# Fitting a minibinder to a Basta resistance protein

How can a small protein grip a helical surface where greasy side chains lie among acids and bases? It must cover the hydrocarbon while leaving each charge a partner or access to water. That is the problem posed by this site on the herbicide Basta (bialaphos) resistance protein from Actinomycetes.

Target sequence: MWASIVAVAGTLAGVGLTGFTQQWIERRARRREHDREVRAQVSRLLKAVLRYRELHWLFVQDIRDGQRETREHRVARYRARSEVTEALDELALTTGDRTLLEAASTAAWHAIGLSDITLGPVRRRRFAPGVEARLAAGRGRTRDAHSALREAGHAYRPRR

Starting 65-residue minibinder: SSSEEAIEAFILNELLRYARRTGASDEELERRLRELAEKYGVEYTPSFGRWMVYRVRFRLWESSD

Predicted complex (target, then binder):
Amino acid sequence: MWASIVAVAGTLAGVGLTGFTQQWIERRARRREHDREVRAQVSRLLKAVLRYRELHWLFVQDIRDGQRETREHRVARYRARSEVTEALDELALTTGDRTLLEAASTAAWHAIGLSDITLGPVRRRRFAPGVEARLAAGRGRTRDAHSALREAGHAYRPRR
Amino acid sequence: SSSEEAIEAFILNELLRYARRTGASDEELERRLRELAEKYGVEYTPSFGRWMVYRVRFRLWESSD
Repeated sequence: MWASIVAVAGTLAGVGLTGFTQQWIERRARRREHDREVRAQVSRLLKAVLRYRELHWLFVQDIRDGQRETREHRVARYRARSEVTEALDELALTTGDRTLLEAASTAAWHAIGLSDITLGPVRRRRFAPGVEARLAAGRGRTRDAHSALREAGHAYRPRR
Repeated sequence: SSSEEAIEAFILNELLRYARRTGASDEELERRLRELAEKYGVEYTPSFGRWMVYRVRFRLWESSD
């Protein structure tokens, strides 16, 4: 009588512990995969933002040098802008972390917003002083936002 | 192609290292770039030269504070 009761109780406890342990292991694996995906999407966005910032820098320098933008360079620049918005959208579909998404949106829109600076005429490889000041300020804001996104990505640690 | 992009990225990184070490002028960067392009079989055009120097200046500015 006692041996049978102990055997049944031990079996039920063993099955329950095994099932709980398996679910716990599986939940941890899914969280790690999700965290890797979020970090991969942040990395993709950082690369897209930097690429667009670089292409805008090159475009501005070509205009200072009296060069016309080629069709190939224009296509590359517009494609890079689209890749910023696509990466931002994919990140937003991957996570609901508001701190990370705010940093991501700020970095993306500051980078895209560089194109809102009207350049105007060039003299001696310089735009008007007001335009040069707006370029410098916009570039600084965009670099700061990029760094803030990188820091937000490093700090990303979901607790569940 | 992806192999051309990898070679250009390697050349850019080498040029950045040179610029950081020496504080090179644009002319010195251009001279070094011609050496790297020849070494790795990349065609040097004036447009390529300008863009690579501008990319170096952007990357130096981006990493500074």

All structures and binding outcomes here are predicted by computation, not measured. Each trial mutates the incumbent, the best design so far, and is compared with it.

## Tyr54Lys

Q: What happens to binding when the binder carries Tyr54Lys?

A: Predicted binding deteriorates sharply, so the starting design stays. Tyrosine, on the binder's third helix, lies against target Leu58 and Gln61 and hydrogen-bonds to target Asp65. Lysine forms salt bridges with target Asp62 and Asp65 but loses Gln61, and nearby binder aromatics shed contacts. Charge pairing apparently cannot replace the ring's fit.

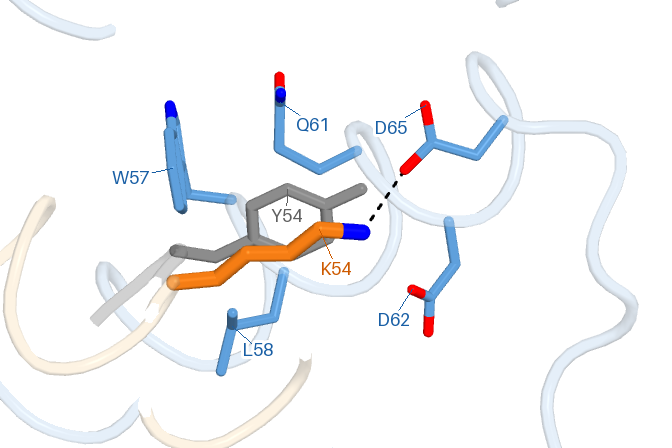
Tyr54Lys, with the old side chain gray, the new one orange and target residues, including Leu58, Asp62 and Asp65, blue. Only one of the repeated predictions is pictured each time, with dashes for its possible hydrogen bonds; some don't hold up in repeat predictions, and the text doesn't count them.

## Tyr54Asp, Phe58Tyr and Trp61Arg

Q: What do Tyr54Asp, Phe58Tyr and Trp61Arg do to the interaction?

A: They are predicted to loosen it greatly and are dropped. Besides Tyr54's contacts, they put at risk Phe58's seat among target Leu50, Arg53, Glu54 and Trp57, and Trp61's against target Arg139 and Arg143. Those arginines might repel another, but the variant cannot be placed reliably.

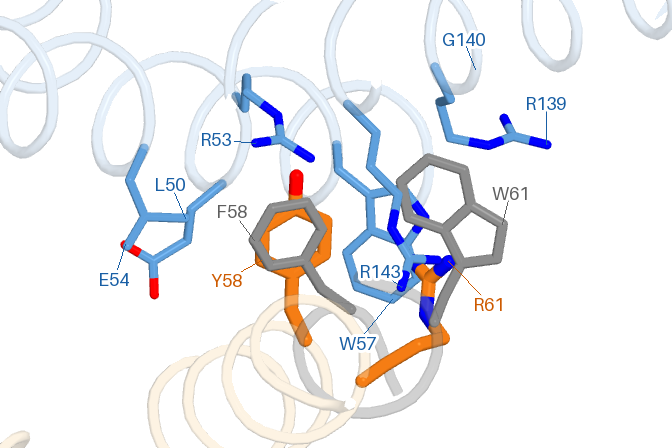
Phe58Tyr and Trp61Arg near target Trp57, Arg139 and Arg143.

## Arg55Leu, Phe58Leu and Glu62Ile

Q: Are Arg55Leu, Phe58Leu and Glu62Ile together positive, negative or null for affinity?

A: Strongly negative, by prediction; the incumbent stands. The binder gives up an aromatic ring and salt bridges from Arg55 to target Glu54 and from Glu62 to target Arg53. No dependable complex emerges, and the blame cannot be divided.

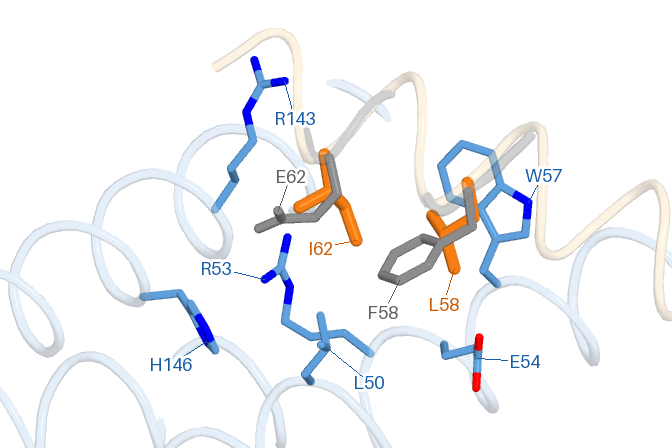
Phe58Leu and Glu62Ile overlaid on the earlier pose, near target Leu50, Arg53 and Trp57.

## Arg59Tyr

Q: What is the binding outcome of Arg59Tyr?

A: Improved binding is predicted, and Tyr59 is carried forward. Arginine offers a salt bridge to target Glu54. Tyrosine hydrogen-bonds to that acid while resting against it and target Leu50, so the gain plausibly comes from adding packing without abandoning a polar partner.

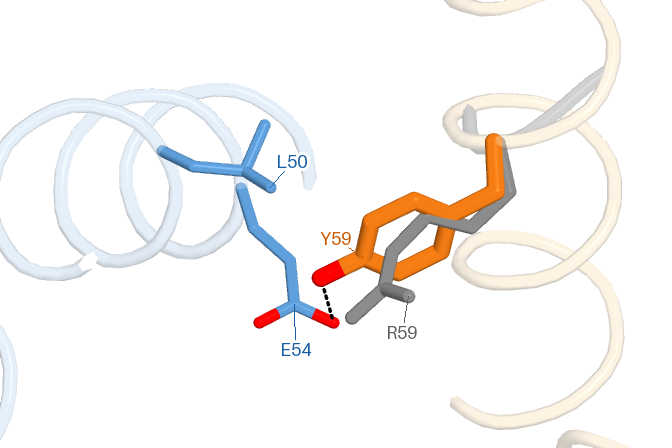
Arg59Tyr beside target Leu50 and Glu54.

## Asn13Ala and Ser64Glu

Q: True or false: Asn13Ala with Ser64Glu makes a weaker binder?

A: False, it is predicted to be stronger, and both are kept. Binder position 13, in the first helix, has no lasting target contact. Ser64 grazes target Arg143, whereas Glu64 makes a backbone hydrogen bond to it. Binder Arg50 also gains a salt bridge to target Asp62 and a hydrogen bond to target Gln67. Either mutation could be responsible.

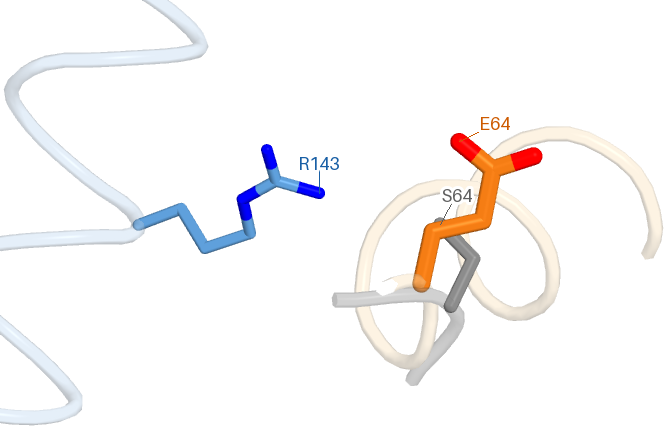
Ser64Glu beside target Arg143.

## Tyr18Phe

Q: What happens to binding with Tyr18Phe?

A: Predicted binding stays about level, and Tyr18 remains. Neither ring holds a target contact from this first-helix position, so the hydroxyl probably matters little.

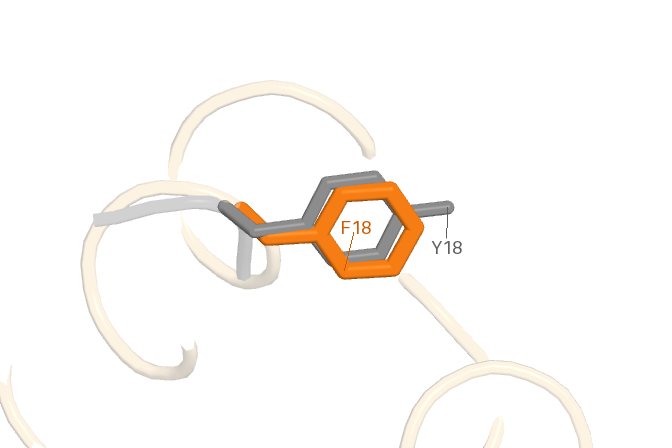
Tyr18Phe, with no target residue close enough to draw.

## Ala24Pro and Trp51Ser

Q: What do Ala24Pro and Trp51Ser do to the interaction?

A: They loosen the modelled interaction greatly, and neither is kept. Binder loop position 24 stays out of the interface. Trp51 covers target Leu55, Leu58 and His73 and hydrogen-bonds to target Asp62, while serine only brushes Leu58. Binder Arg50 also changes partners. Losing the large ring is the likelier cause.

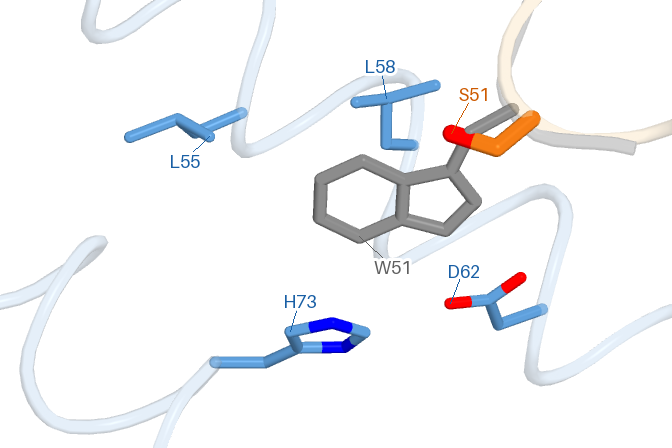
Trp51Ser among target Leu55, Leu58, Asp62 and His73.

## Phe58Leu, Tyr59Phe and Glu64Arg

Q: Are Phe58Leu, Tyr59Phe and Glu64Arg positive, negative or null for affinity?

A: Strongly negative in the prediction; all are discarded. They remove the binder's ring beside target Trp57 and its hydroxyl bonded to target Glu54, and introduce positive charge where it meets target Arg143. Each could hurt, but the variant's placement is too uncertain to tell.

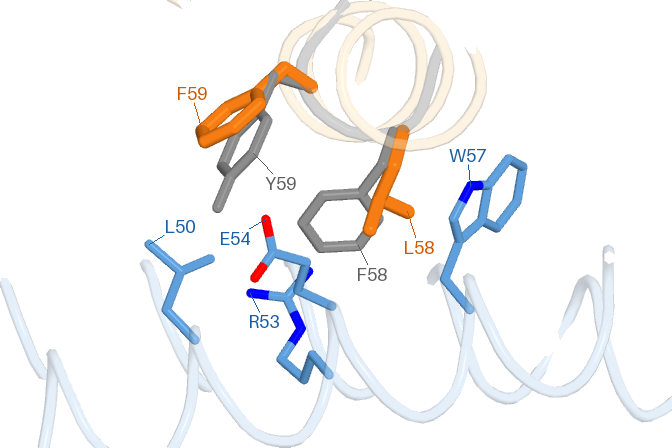
Phe58Leu and Tyr59Phe overlaid on the earlier pose, near target Leu50, Glu54 and Trp57.

## Tyr54Phe

Q: How is the outcome of Tyr54Phe best described?

A: Severely impaired binding is predicted, so Tyr54 stays. Phenylalanine still lies against target Leu58 and Gln61, but loses contact with target Asp62 and the hydrogen bond to target Asp65. Since only the hydroxyl is removed, that polar link appears important.

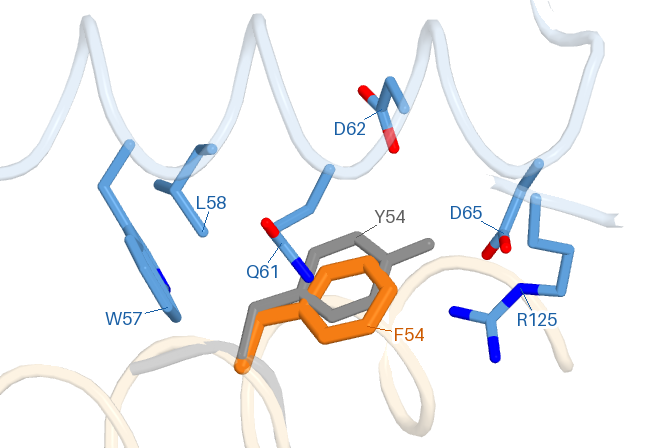
Tyr54Phe near target Leu58, Gln61, Asp62 and Asp65.

## Ile7Val, Tyr59Arg and Glu64Ser

Q: True or false: Ile7Val, Tyr59Arg and Glu64Ser weaken the binder?

A: True, predicted binding is much weaker, and the incumbent holds. Arg59 trades packing against target Leu50 and Glu54 for a salt bridge, and Ser64 loses the backbone bond to target Arg143. These reversions probably explain the decline, although Val7, outside the interface, could contribute.

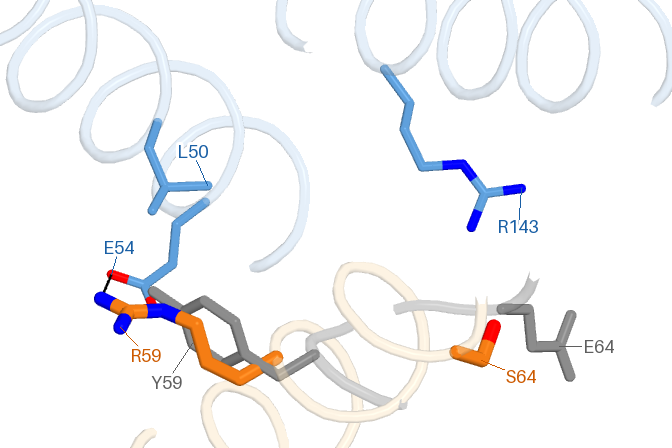
Tyr59Arg and Glu64Ser with target Leu50, Glu54 and Arg143.

## Phe58Trp, Tyr59Phe and Glu64Asp

Q: What happens when the binder carries Phe58Trp, Tyr59Phe and Glu64Asp?

A: Binding is expected to deteriorate markedly, so none is retained. Both new rings lose touch with target Leu50, and Phe59 cannot hydrogen-bond to target Glu54. Asp64 preserves the backbone bond to target Arg143, which points suspicion at the rings without isolating either.

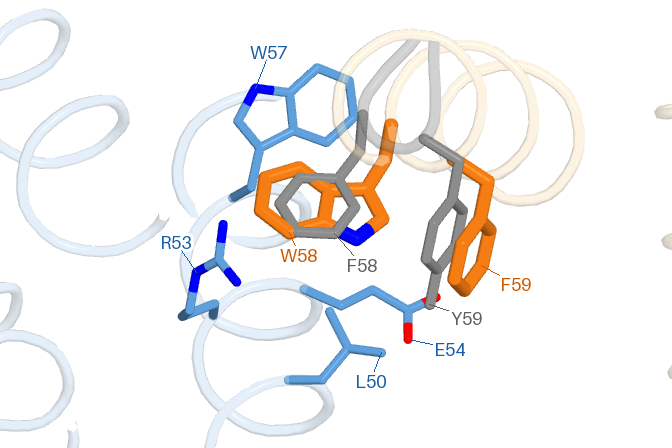
Phe58Trp and Tyr59Phe near target Leu50, Arg53, Glu54 and Trp57.

## Phe58Met and Glu62Tyr

Q: What do Phe58Met and Glu62Tyr do to the interaction?

A: They are predicted to loosen it severely and are set aside. A flexible chain replaces the binder's well-surrounded ring, and tyrosine cannot reproduce Glu62's salt bridge to target Arg53. Either loss may matter; there is no trustworthy structure to show new contacts.

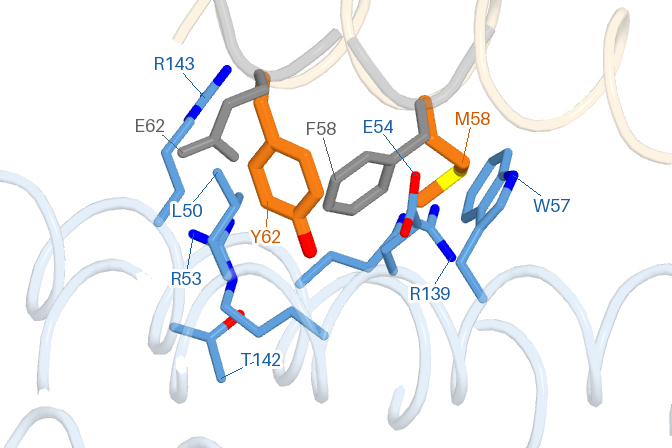
Glu62Tyr and Phe58Met overlaid on the earlier pose, near target Arg53, Trp57 and Arg143.

## Glu4Arg, Glu35Arg and Arg55Leu

Q: Are Glu4Arg, Glu35Arg and Arg55Leu positive, negative or null for affinity?

A: Positive, by prediction, and all three join the incumbent. Binder Arg55 pairs with target Glu54 but sits close to the positive target Arg51. Leucine keeps the packing against target Glu54 and Leu58, and relief from repulsion may outweigh the lost salt bridge. Binder positions 4 and 35 make no persistent target contact, yet their charge reversals may share the credit.

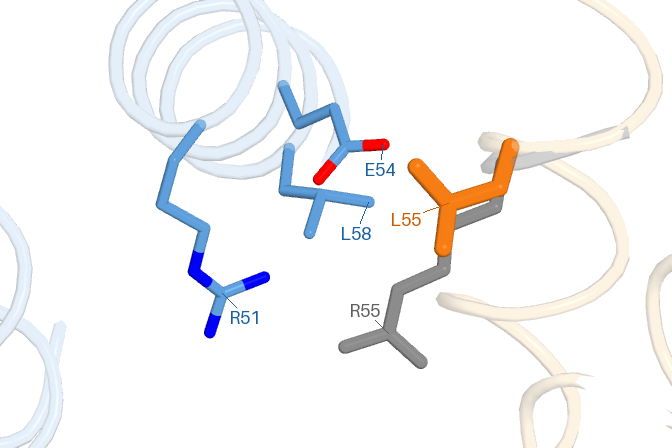
Arg55Leu beside target Arg51, Glu54 and Leu58.

## Trp51Tyr, Tyr54Arg and Tyr59Arg

Q: What is the binding outcome of Trp51Tyr, Tyr54Arg and Tyr59Arg?

A: Greatly impaired binding is predicted; the incumbent stays. Binder Tyr51 loses target Leu55 and His73. Arg54 pairs with target Asp62 and Asp65, while binder Arg50 loses its own bridge to Asp62. Arg59 pairs with target Glu54 but leaves target Leu50. New salt bridges again seem poor compensation for aromatic packing.

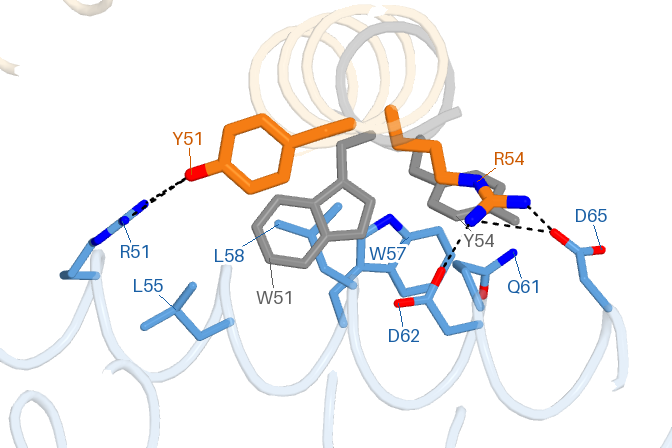
Tyr54Arg and Trp51Tyr near target Arg51, Leu58, Asp62 and Asp65.

## Asp65Asn

Q: True or false: Asp65Asn, at the binder's tip, weakens binding?

A: False; predicted binding barely shifts, and the mutation is not adopted. Aspartate skims target Arg143, and asparagine gains a backbone hydrogen bond to it. Binder Trp61 loses its own bond there, and Tyr54 loses one to target Gln61, so the changes may cancel.

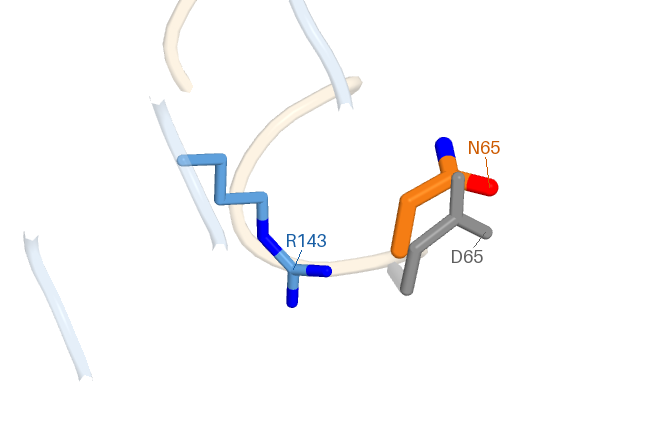
Binder Asp65Asn beside target Arg143.

## Trp51Tyr

Q: What happens to binding with Trp51Tyr alone?

A: Predicted binding deteriorates, and Trp51 remains. Tyrosine keeps the hydrogen bond to target Asp62 and adds one to target His73, but no longer reaches target Leu55. Tryptophan's broader hydrophobic surface seems worth more than the extra bond.

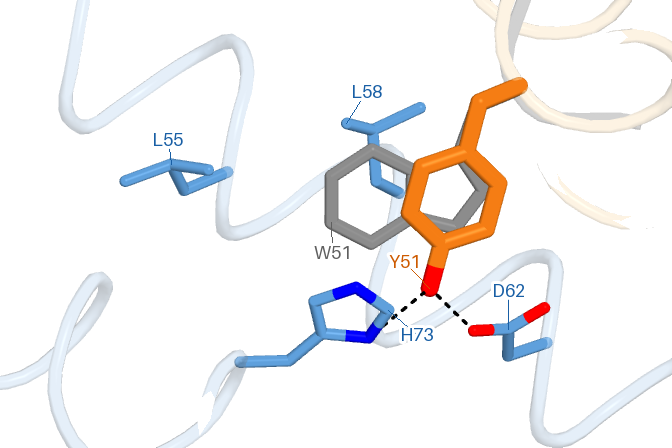
Trp51Tyr among target Leu55, Leu58, Asp62 and His73.

## Tyr54Leu and Asp65Arg

Q: What do the binder mutations Tyr54Leu and Asp65Arg do to the interaction?

A: They loosen the computed interaction greatly and are dropped. Leucine preserves packing against target Leu58 and Gln61 but, like phenylalanine, cannot hydrogen-bond to target Asp65. The binder's new Arg65 approaches the like-charged target Arg143. Both changes plausibly cost something.

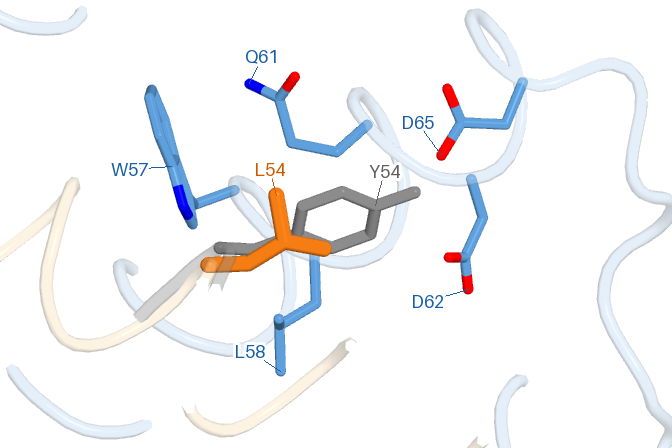
Tyr54Leu near target Leu58, Gln61 and Asp65.

## Arg50Val

Q: Is Arg50Val positive, negative or null for affinity?

A: Strongly negative, as modelled, so Arg50 stays. Arginine forms a salt bridge with target Asp62 and leans against target Gln67. Short, uncharged valine cannot supply that bridge and suits a helix less well. These are possible reasons only, since the variant finds no convincing position on the target.

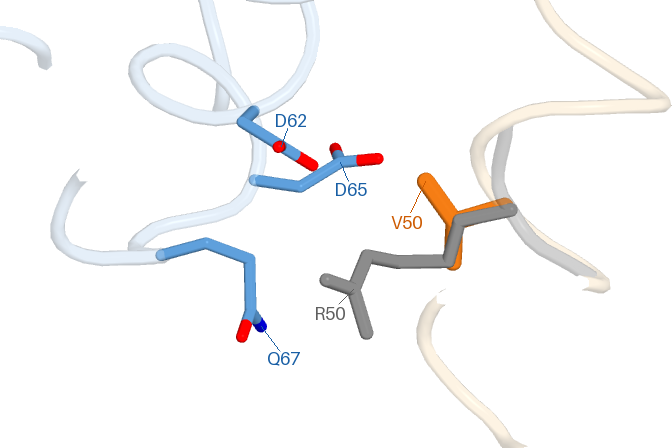
Arg50Val overlaid on the earlier pose, near target Asp62, Asp65 and Gln67.

## Leu55Asn

Q: True or false: Leu55Asn makes a weaker binder?

A: True, it is predicted to be far weaker, and Leu55 is retained. Leucine nestles against target Glu54 and Leu58, as arginine can with its long stem. Short, polar asparagine probably offers too little hydrocarbon, though its contacts cannot be modelled reliably.

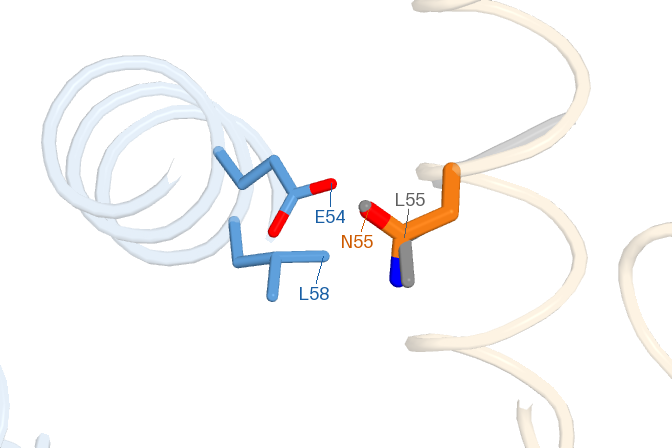
Leu55Asn overlaid on the earlier pose, beside target Glu54 and Leu58.

## What this target wants from a binder

The best design carries Glu4Arg, Asn13Ala, Glu35Arg, Arg55Leu, Arg59Tyr and Ser64Glu. It is predicted to bind far better than the start, with a confidently modelled interface.

Final sequence: SSSREAIEAFILAELLRYARRTGASDEELERRLRRLAEKYGVEYTPSFGRWMVYLVRFYLWESED

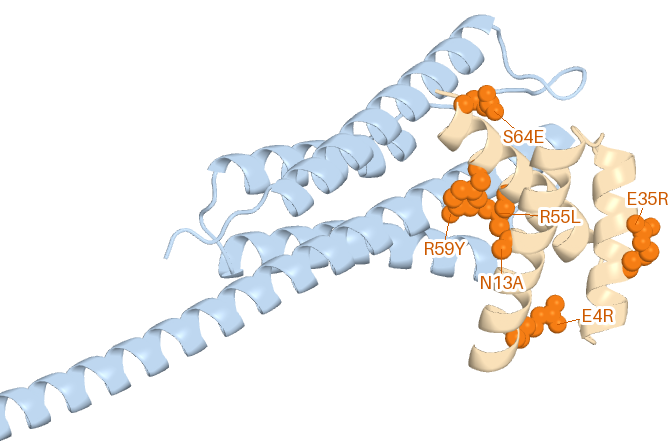
The final complex, with the target pale blue, the binder pale orange and side chains that differ from the start as orange spheres.

The predictions favor an aromatic face on the binder's third helix. Trp51 provides a broad ring over target Leu55, Leu58 and His73. Tyr54 and Tyr59 combine packing with hydrogen bonds to target Asp65 and Glu54, respectively. Phe58 sits among target Leu50, Arg53, Glu54 and Trp57, and Trp61 lies along target Arg139 and Arg143. Position 55 seems to need hydrocarbon, with leucine in the best design.

Complementary charges flank this face: binder Arg50 meets target Asp62, and binder Glu62 meets target Arg53. The case for Phe58, Trp61 and Glu62 is less direct, as is that for Glu64, because they change only alongside other positions.

The predictions argue against trading interface rings for salt bridges, shrinking Trp51, removing Tyr54's hydroxyl or putting a short polar residue at binder position 55. More tentatively, they favor keeping positive charge away from target Arg51 and Arg143.